# Reading an antibody interface with TreP

The starting design is an antibody Fv that sits on TreP, a protein from an unclassified Twortvirinae virus, using all three VH CDR loops and the first and third of VL.

TreP: MKSKEFEERIKELGYEYNCDTQEIEDGIIVEYARTKEGQTLLCVTNSYEFDIDTAWGAFEGMELEKQDELFYLFYLYARTPIHERGLRINKKEVTNHEFSIDRD

Starting design: VH: EVQLVESGGGLVQPGGSLRLSCVASGFRFGYSNMNWVRQAPGKGLEWLSYIAGWNGRIYYADSVKGRFTISRDNAKNSMYLQMNSLRAEDTAVYYCVRYSRGDPYGEPTGILYSWGQGTLVTVSS VL: DIVMTQSPLSLPVTPGEPASISCRSSQSVYRYFLNFLDWYLQKPGQSPQLLIYLASNRASGVPDRFSGSGSGTDFTLKISRVEAEDVGVYYCMQASRGFTFGQGTRLEIK

Structure prediction before any mutation:
Amino acid sequence: MKSKEFEERIKELGYEYNCDTQEIEDGIIVEYARTKEGQTLLCVTNSYEFDIDTAWGAFEGMELEKQDELFYLFYLYARTPIHERGLRINKKEVTNHEFSIDRD
Amino acid sequence: EVQLVESGGGLVQPGGSLRLSCVASGFRFGYSNMNWVRQAPGKGLEWLSYIAGWNGRIYYADSVKGRFTISRDNAKNSMYLQMNSLRAEDTAVYYCVRYSRGDPYGEPTGILYSWGQGTLVTVSS
Amino acid sequence: DIVMTQSPLSLPVTPGEPASISCRSSQSVYRYFLNFLDWYLQKPGQSPQLLIYLASNRASGVPDRFSGSGSGTDFTLKISRVEAEDVGVYYCMQASRGFTFGQGTRLEIK
Repeated sequence: MKSKEFEERIKELGYEYNCDTQEIEDGIIVEYARTKEGQTLLCVTNSYEFDIDTAWGAFEGMELEKQDELFYLFYLYARTPIHERGLRINKKEVTNHEFSIDRD
Repeated sequence: EVQLVESGGGLVQPGGSLRLSCVASGFRFGYSNMNWVRQAPGKGLEWLSYIAGWNGRIYYADSVKGRFTISRDNAKNSMYLQMNSLRAEDTAVYYCVRYSRGDPYGEPTGILYSWGQGTLVTVSS
Repeated sequence: DIVMTQSPLSLPVTPGEPASISCRSSQSVYRYFLNFLDWYLQKPGQSPQLLIYLASNRASGVPDRFSGSGSGTDFTLKISRVEAEDVGVYYCMQASRGFTFGQGTRLEIK
């Protein structure tokens, strides 16, 4: 599953998607599912395989079926090899820590 | 209601071993990240170990790495701390701790922090 | 490991007066666009209880006299008017990469 399809499936479940860098020097990208109010439900990183963070209070407060549904989507994405997810960081200027995230 | 109940503390000689248990209820244990924290008498709080809920990733503080082993059994809603090669400085109350990340954009819908009552470990000759 | 340093370690306060506790981290606790810096109160004979999460958010049931501020590596807990029930040891804790506690600040009523 590529990142763009992952975003589409998150939105189909009724949640917001965000993608950003955690640490510019390390090239760590974090992808989030959030409530419409902006609360983080789950996030996944490109640090290592299956790096899903489930420790969010808003996730723990979800109905059990919705928890499992969202987690399963994250699992399907996270089993995708990192280099096949279609994400990369483009560094625009080193001294100002400027960057962009491109998606295939 | 969230409850965490530790057990297995007691008196042990230096070089000995103990296994602590934490039984959890009132939340989906299998998704929850769990921690052990200790407090020596008259001292501050010291984080010891963490085990992730779904993928089982484990981290240790340097003070216990190689001597302590954290594990979990999601079918029993339980977490464990195997403590080997115990030393006098391991004397402490040991807490089972559940941590959930908060969010500034609205009222939290889950419980952010849950601490057990603690179990006393005494390492003495 | 991230080292957390609190100041002061002992804080005698007259009831009704303000109090302030500083916490510094050896590395930034900024992660996921949030500052993972929490404050706990451990009252005598009790388990620690959460006061402030994400640097500035009061936990449920925490009175308005408690406030947190700061970002990155420098954080402050303030109590606008200290009351007798505020006695105990205050800890800062980072939760960005594992957990690390400060040494604690013992608040006592004079």

Numbering runs sequentially along each chain. Binder residues are marked VH or VL, and all others belong to TreP. Every structure and binding outcome here is computed, and none is measured.

VH Arg101 lies along the target loop from Asp53 to Gly57, while VL Tyr32, VL Leu34 and VL Phe36 gather around Trp56. VH Tyr31 and VH Trp54 rest against a hydrophobic patch that includes Phe71, and VH Asp103 reaches the loop around Gln39. Each variant is built on and compared with the baseline, the best design so far.

## 1. What does VH T109Q do in CDR-H3?

Predicted affinity is about unchanged, and the baseline stays. Threonine only grazes Gly57 and Ala58, and the longer glutamine likewise grazes Gly57 and Gly61, so little seems to be gained or lost.

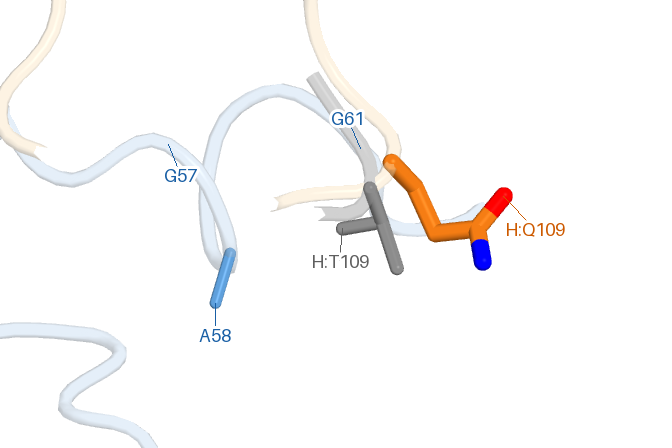
VH T109Q near Gly57, Ala58 and Gly61, with the old side chain gray, the new one orange and target residues blue. The close-ups each come from a single predicted structure, whose polar contacts are dashed; the text follows the consensus of the predictions, so the two can differ.

## 2. How does VH D103S fare?

It is expected to reduce affinity and is set aside. The CDR-H3 aspartate rests on Gln39 and hydrogen-bonds to the Thr40 backbone. With serine, the binder cannot be placed reliably, perhaps because a short, neutral hydroxyl is a poor stand-in for a carboxylate.

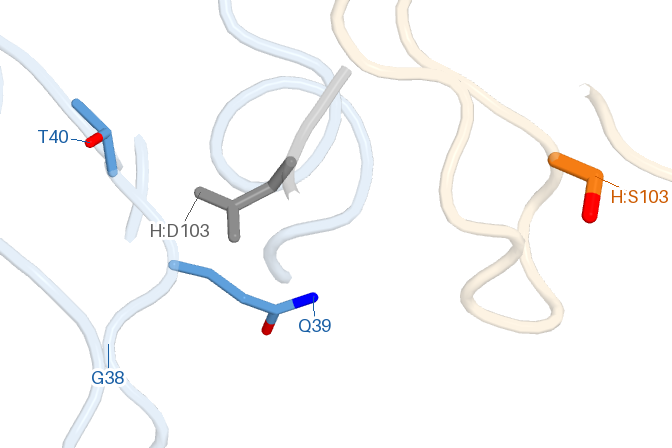
VH D103S laid onto the baseline pose, beside Gly38, Gln39 and Thr40.

## 3. What follows from VH R28A + VH W54A + VL R31Y?

This variant is expected to be a weaker binder and is dropped. In the baseline, VH Arg28 lies against Leu64 and forms a salt bridge with Asp68. VH Trp54 covers Phe50, Ile52 and Phe71 and hydrogen-bonds to the Ile52 backbone, while VL Arg31 only brushes Gln22.

The variant's pose is uncertain. Removing the large VH side chains is a plausible cause, but no substitution is isolated.

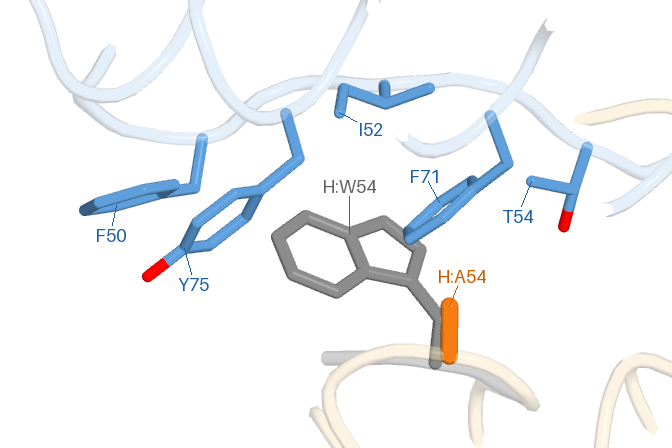
VH W54A laid onto the baseline pose, with Phe50, Ile52, Thr54, Phe71 and Tyr75.

## 4. What about VH S32R + VH R57D + VL R31Q?

Predicted affinity decreases, so the baseline stands. Beforehand, VH Arg57 hydrogen-bonds to Tyr48, VH Ser32 skims Glu60 and VL Arg31 skims Gln22. The substitutions add bulk and rearrange charge, but without a dependable pose their effects cannot be traced.

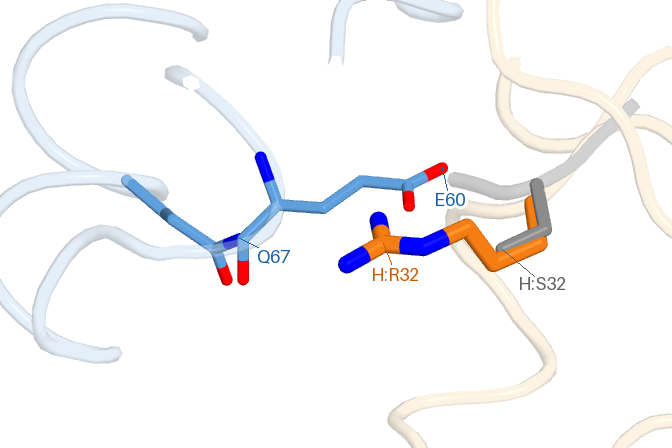
VH S32R laid onto the baseline pose, near Glu60 and Gln67.

## 5. Which way does VL R97Y move binding?

It is expected to enhance affinity and joins the baseline. The CDR-L3 arginine forms a salt bridge with Glu23, whereas tyrosine finds no lasting partner on the target. The contacts do not explain the gain.

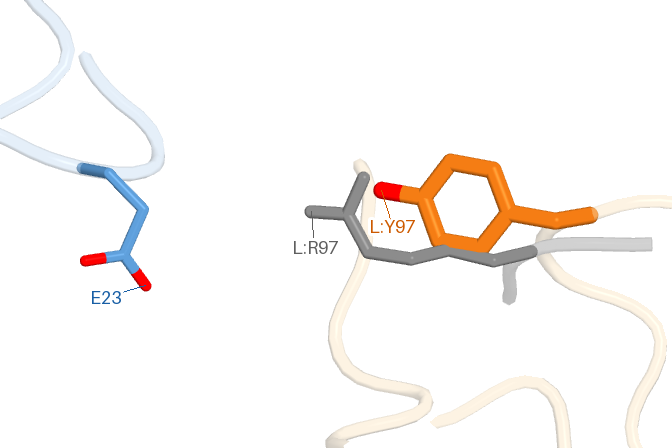
VL R97Y beside Glu23.

## 6. What happens with VH D103N?

Predicted affinity decreases sharply, and aspartate stays. Its contacts with Gln39 and the Thr40 backbone give way to an uncertain pose. Asparagine is nearly the same size but neutral, with a hydrogen-bond donor replacing an acceptor. Together with the serine result, this suggests that the carboxylate itself matters.

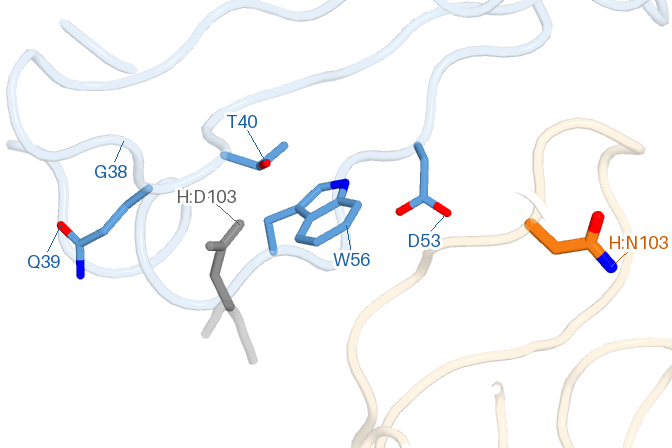
VH D103N laid onto the baseline pose, with target residues including Gln39 and Thr40.

## 7. How does CDR-H1 respond to VH N33S?

The variant is expected to be a much weaker binder and is discarded. Asparagine makes only glancing contact with Thr54 and Ala55, yet serine leaves no reliable pose. Such light contacts do not account for so large a loss.

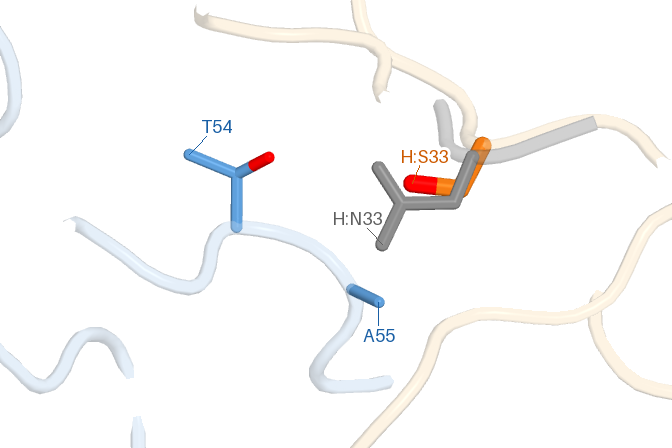
VH N33S laid onto the baseline pose, next to Thr54 and Ala55.

## 8. What comes of VH N33D + VH P108D + VL Y32V?

The set is expected to reduce affinity and is not kept. VL Tyr32 lies against Val30, Cys43, Asp53 and Trp56 and hydrogen-bonds to Asp53. Valine offers only a backbone hydrogen bond to target Tyr32.

VH Asp33 still grazes Ala55 but no longer Thr54, and VH Asp108 loses proline's faint touch on Gln39. Lost aromatic packing could contribute, as could added negative charge near an acidic surface.

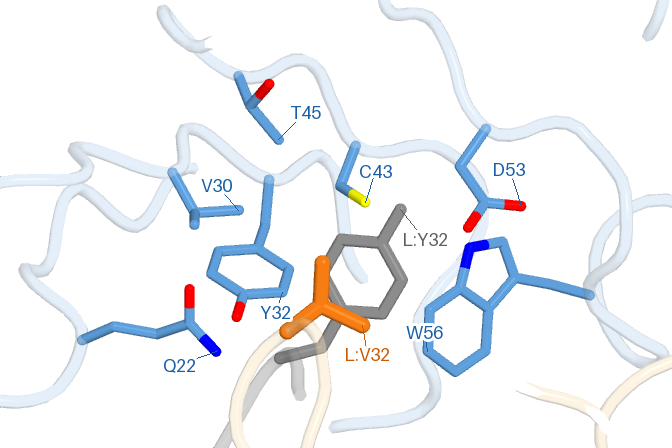
VL Y32V among target residues including Val30, Tyr32, Cys43, Asp53 and Trp56.

## 9. Where does VH R57I + VL Y32I + VL F33V lead?

Predicted affinity decreases, leaving the baseline in place. VH Ile57 loses arginine's contact with Tyr48. VL Ile32 gives up Val30, Asp53 and Trp56, instead touching target Tyr32 and Cys43 and making backbone hydrogen bonds to target Gln22 and Tyr32.

VL Phe33 spans target Asp20, Thr21, Gln22 and Tyr32, of which valine retains only Asp20. A new salt bridge from VL Arg31 to Asp53 apparently does not compensate.

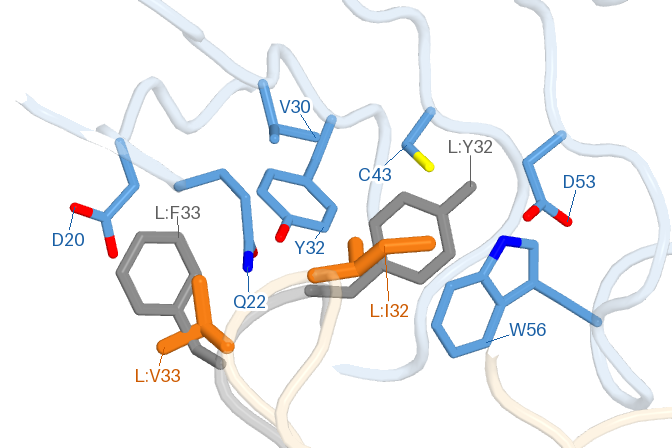
VL Y32I + VL F33V with target residues including Asp20, Gln22, Tyr32 and Cys43.

## 10. What does VL Y32H do in CDR-L1?

Predicted affinity increases, and histidine is carried forward. It gives up tyrosine's contacts with Val30, Cys43 and Asp53 but keeps Trp56, and it both rests against and hydrogen-bonds to target Tyr32. A compact polar ring may suit these aromatic neighbors.

Elsewhere, VH Arg28 gains a hydrogen bond to Gln67, VH Arg101 loses its packing against Ala55, and VL Phe33 leaves Thr21 and Gln22.

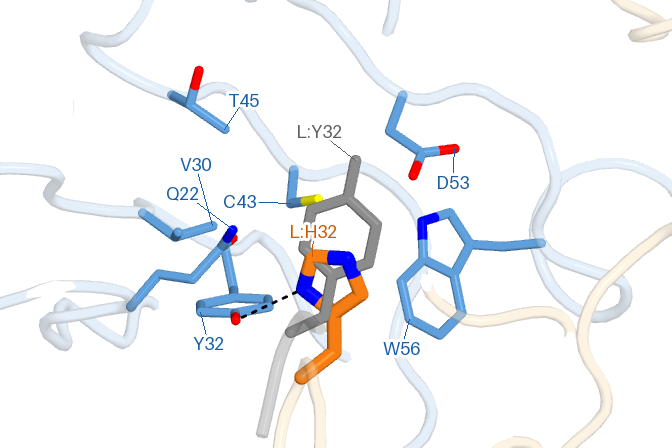
VL Y32H with target residues including Tyr32, Asp53 and Trp56.

## 11. How does VH R28K + VH G110A + VL H32N compare?

It is expected to be a far weaker binder and is rejected. In the baseline, VH Arg28 engages Leu64, Gln67 and Asp68, VL His32 engages target Tyr32 and Trp56, and VH Gly110 has no persistent target contact.

No trustworthy pose emerges for the variant. Lysine's more limited hydrogen bonding, the missing histidine ring or a less flexible CDR-H3 could each play a part.

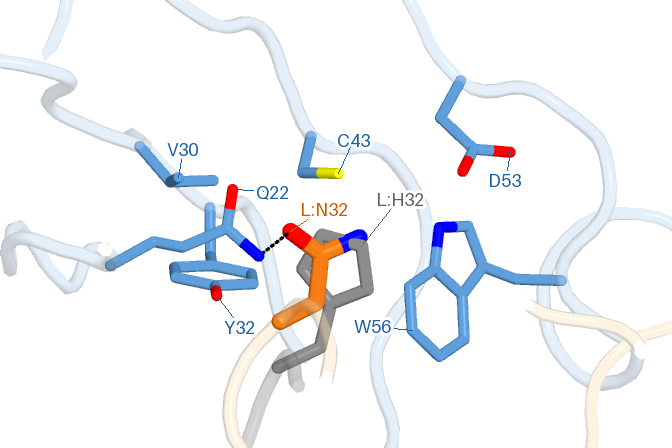
VL H32N with target residues including Tyr32 and Trp56.

## 12. What is the effect of VH S100L?

Predicted affinity stays roughly level, so serine remains. Its hydrogen bond to Glu60 is exchanged for leucine's packing against Ala55, Gly57 and Glu60, which looks like an even trade.

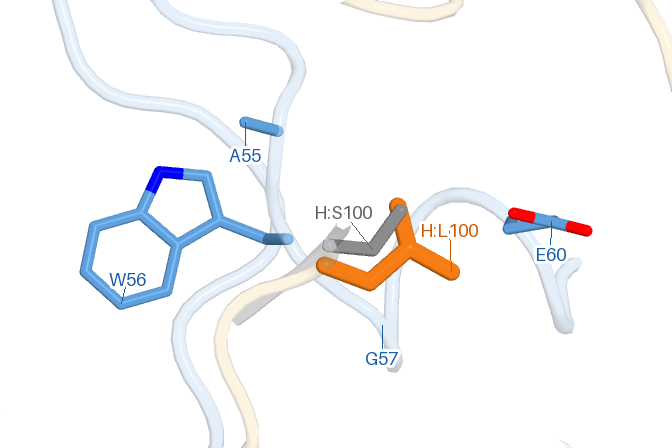
VH S100L beside Ala55, Trp56, Gly57 and Glu60.

## 13. How does VH Y105E turn out?

It is expected to reduce affinity, and tyrosine is retained. The ring lies on Gly38, whereas glutamate lies against Glu37. Glycine's exposed backbone may suit a flat ring, and neighboring acids may repel.

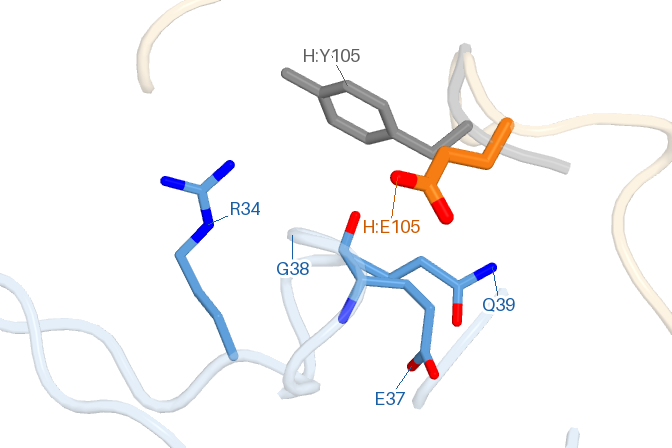
VH Y105E near Arg34, Glu37, Gly38 and Gln39.

## 14. What does VH D103N do on the current baseline?

Predicted affinity again decreases steeply, and aspartate is kept. Here it both contacts and hydrogen-bonds to Gln39, while the asparagine variant has no settled pose. The apparent preference for a carboxylate survives the change in CDR-L1.

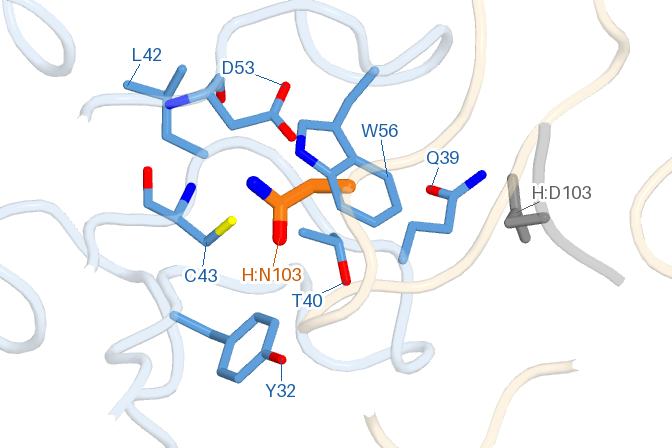
VH D103N laid onto the baseline pose, with target residues including Tyr32, Gln39 and Thr40.

## 15. What happens with the reversal VL Y97R?

The result is expected to be a weaker binder, so the baseline holds. Tyrosine only brushes Gln22 and Glu23, and arginine restores the Glu23 salt bridge. The contacts again offer no explanation, although exposed salt bridges often gain little over leaving both charges in water.

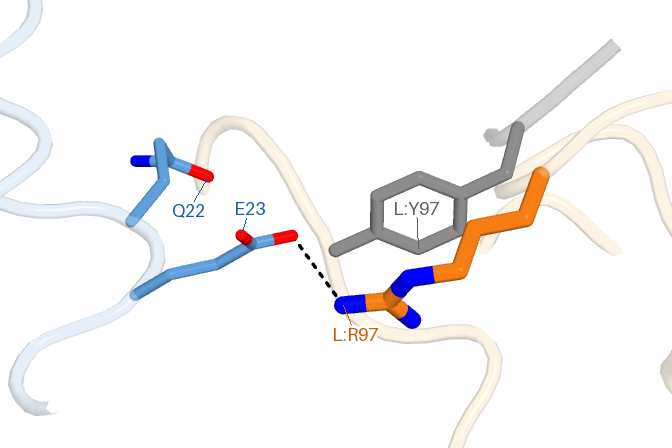
VL Y97R beside Gln22 and Glu23.

## 16. What results from VH R98K + VL F33G + VL Y97R?

The combination is expected to enhance affinity, and all three substitutions enter the baseline. VH Lys98 preserves arginine's salt bridge with Glu60. VL Gly33 sheds phenylalanine's contacts with target Asp20, Tyr32 and Arg34, VL Arg97 pairs with Glu23 again, and VL Leu34 regains contact with Trp56.

Since VL Y97R alone lowers predicted affinity, the gain presumably involves one or both of the others. Glycine might let CDR-L1 settle against Trp56, but no variant tests it separately.

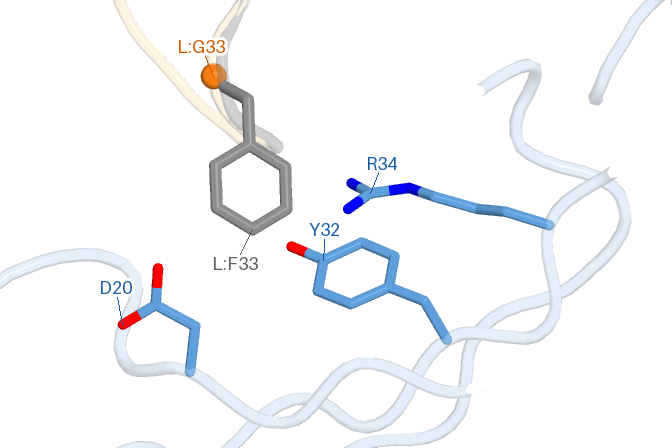
VL F33G with target Asp20, Tyr32 and Arg34.

## 17. How does VH N33Y fare?

This variant is expected to be a stronger binder and becomes the baseline. Asparagine rests on Ala55, while tyrosine covers Thr54 as well. Given the poor showing of the smaller serine, this position may reward filling the space beside the target loop.

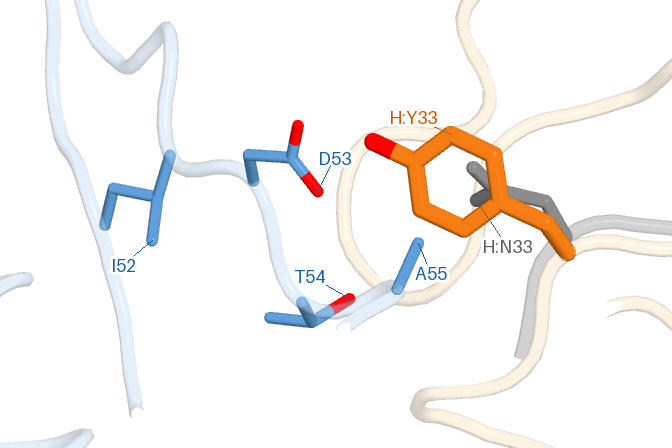
VH N33Y alongside Ile52, Asp53, Thr54 and Ala55.

## 18. What does VH R101D do in CDR-H3?

Predicted affinity decreases, and arginine stays. The backbone hydrogen bonds with Ala55 and Gly57 survive, as does packing against Ala55 and Trp56. However, the salt bridge with Asp53 becomes a close pair of negative charges, which probably repel. Hydrogen bonds from VH Asn55 to the Phe50 backbone and from VH Asp103 to Gln39 also disappear.

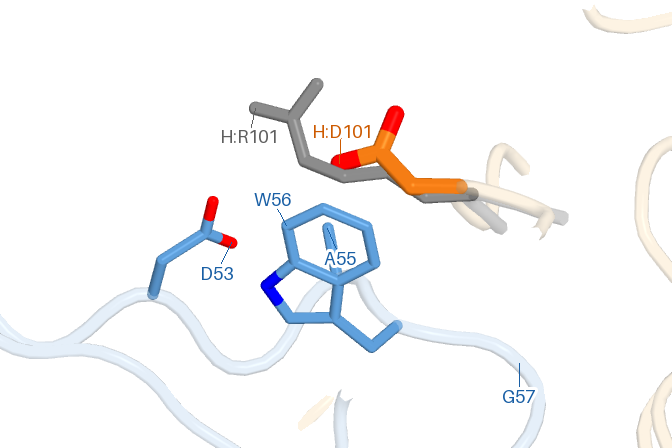
VH R101D with Asp53, Ala55, Trp56 and Gly57.

## What TreP wants from a binder

The best design is variant 17, which is expected to be a far stronger binder than the start. It carries VH N33Y + VH R98K + VL Y32H + VL F33G, with VL position 97 back at its original arginine.

Final design: VH: EVQLVESGGGLVQPGGSLRLSCVASGFRFGYSYMNWVRQAPGKGLEWLSYIAGWNGRIYYADSVKGRFTISRDNAKNSMYLQMNSLRAEDTAVYYCVKYSRGDPYGEPTGILYSWGQGTLVTVSS VL: DIVMTQSPLSLPVTPGEPASISCRSSQSVYRHGLNFLDWYLQKPGQSPQLLIYLASNRASGVPDRFSGSGSGTDFTLKISRVEAEDVGVYYCMQASRGFTFGQGTRLEIK

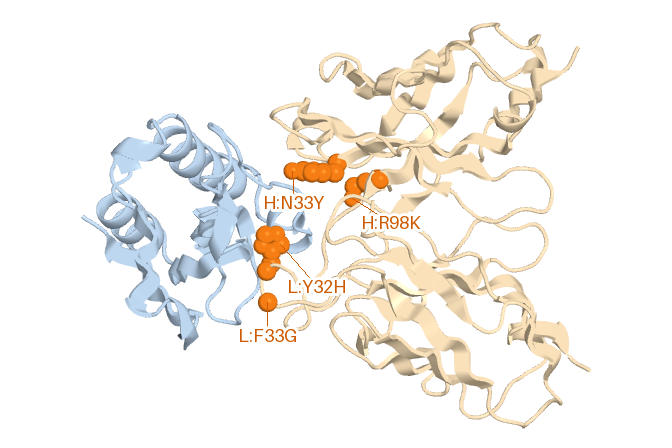
The final complex, with TreP pale blue, the binder pale orange and side chains that differ from the start as orange spheres.

The predictions favor a binder that surrounds the target loop from Asp53 to Gly57. That means a positive VH Arg101 facing Asp53, an aromatic VH Tyr33 over Thr54 and Ala55, and the polar ring of VL His32 against target Tyr32 and Trp56, supported by the hydrophobic VL Leu34 and VL Phe36. At the loop around Gln39, they favor the carboxylate of VH Asp103 and the ring of VH Tyr105.

The modelled interface also retains the aromatic VH Tyr31 and VH Trp54 on the Phe71 patch, and the positive VH Arg28 and VH Lys98 opposite Asp68 and Glu60, though none is tested alone. VH position 100 tolerates leucine, and VH position 109 tolerates glutamine.

The predictions disfavor serine or asparagine at VH 103, serine at VH 33, and acids at VH 101 or VH 105. They also give little reason to chase the Glu23 salt bridge, since tyrosine is preferred at VL 97 whenever that position alone changes.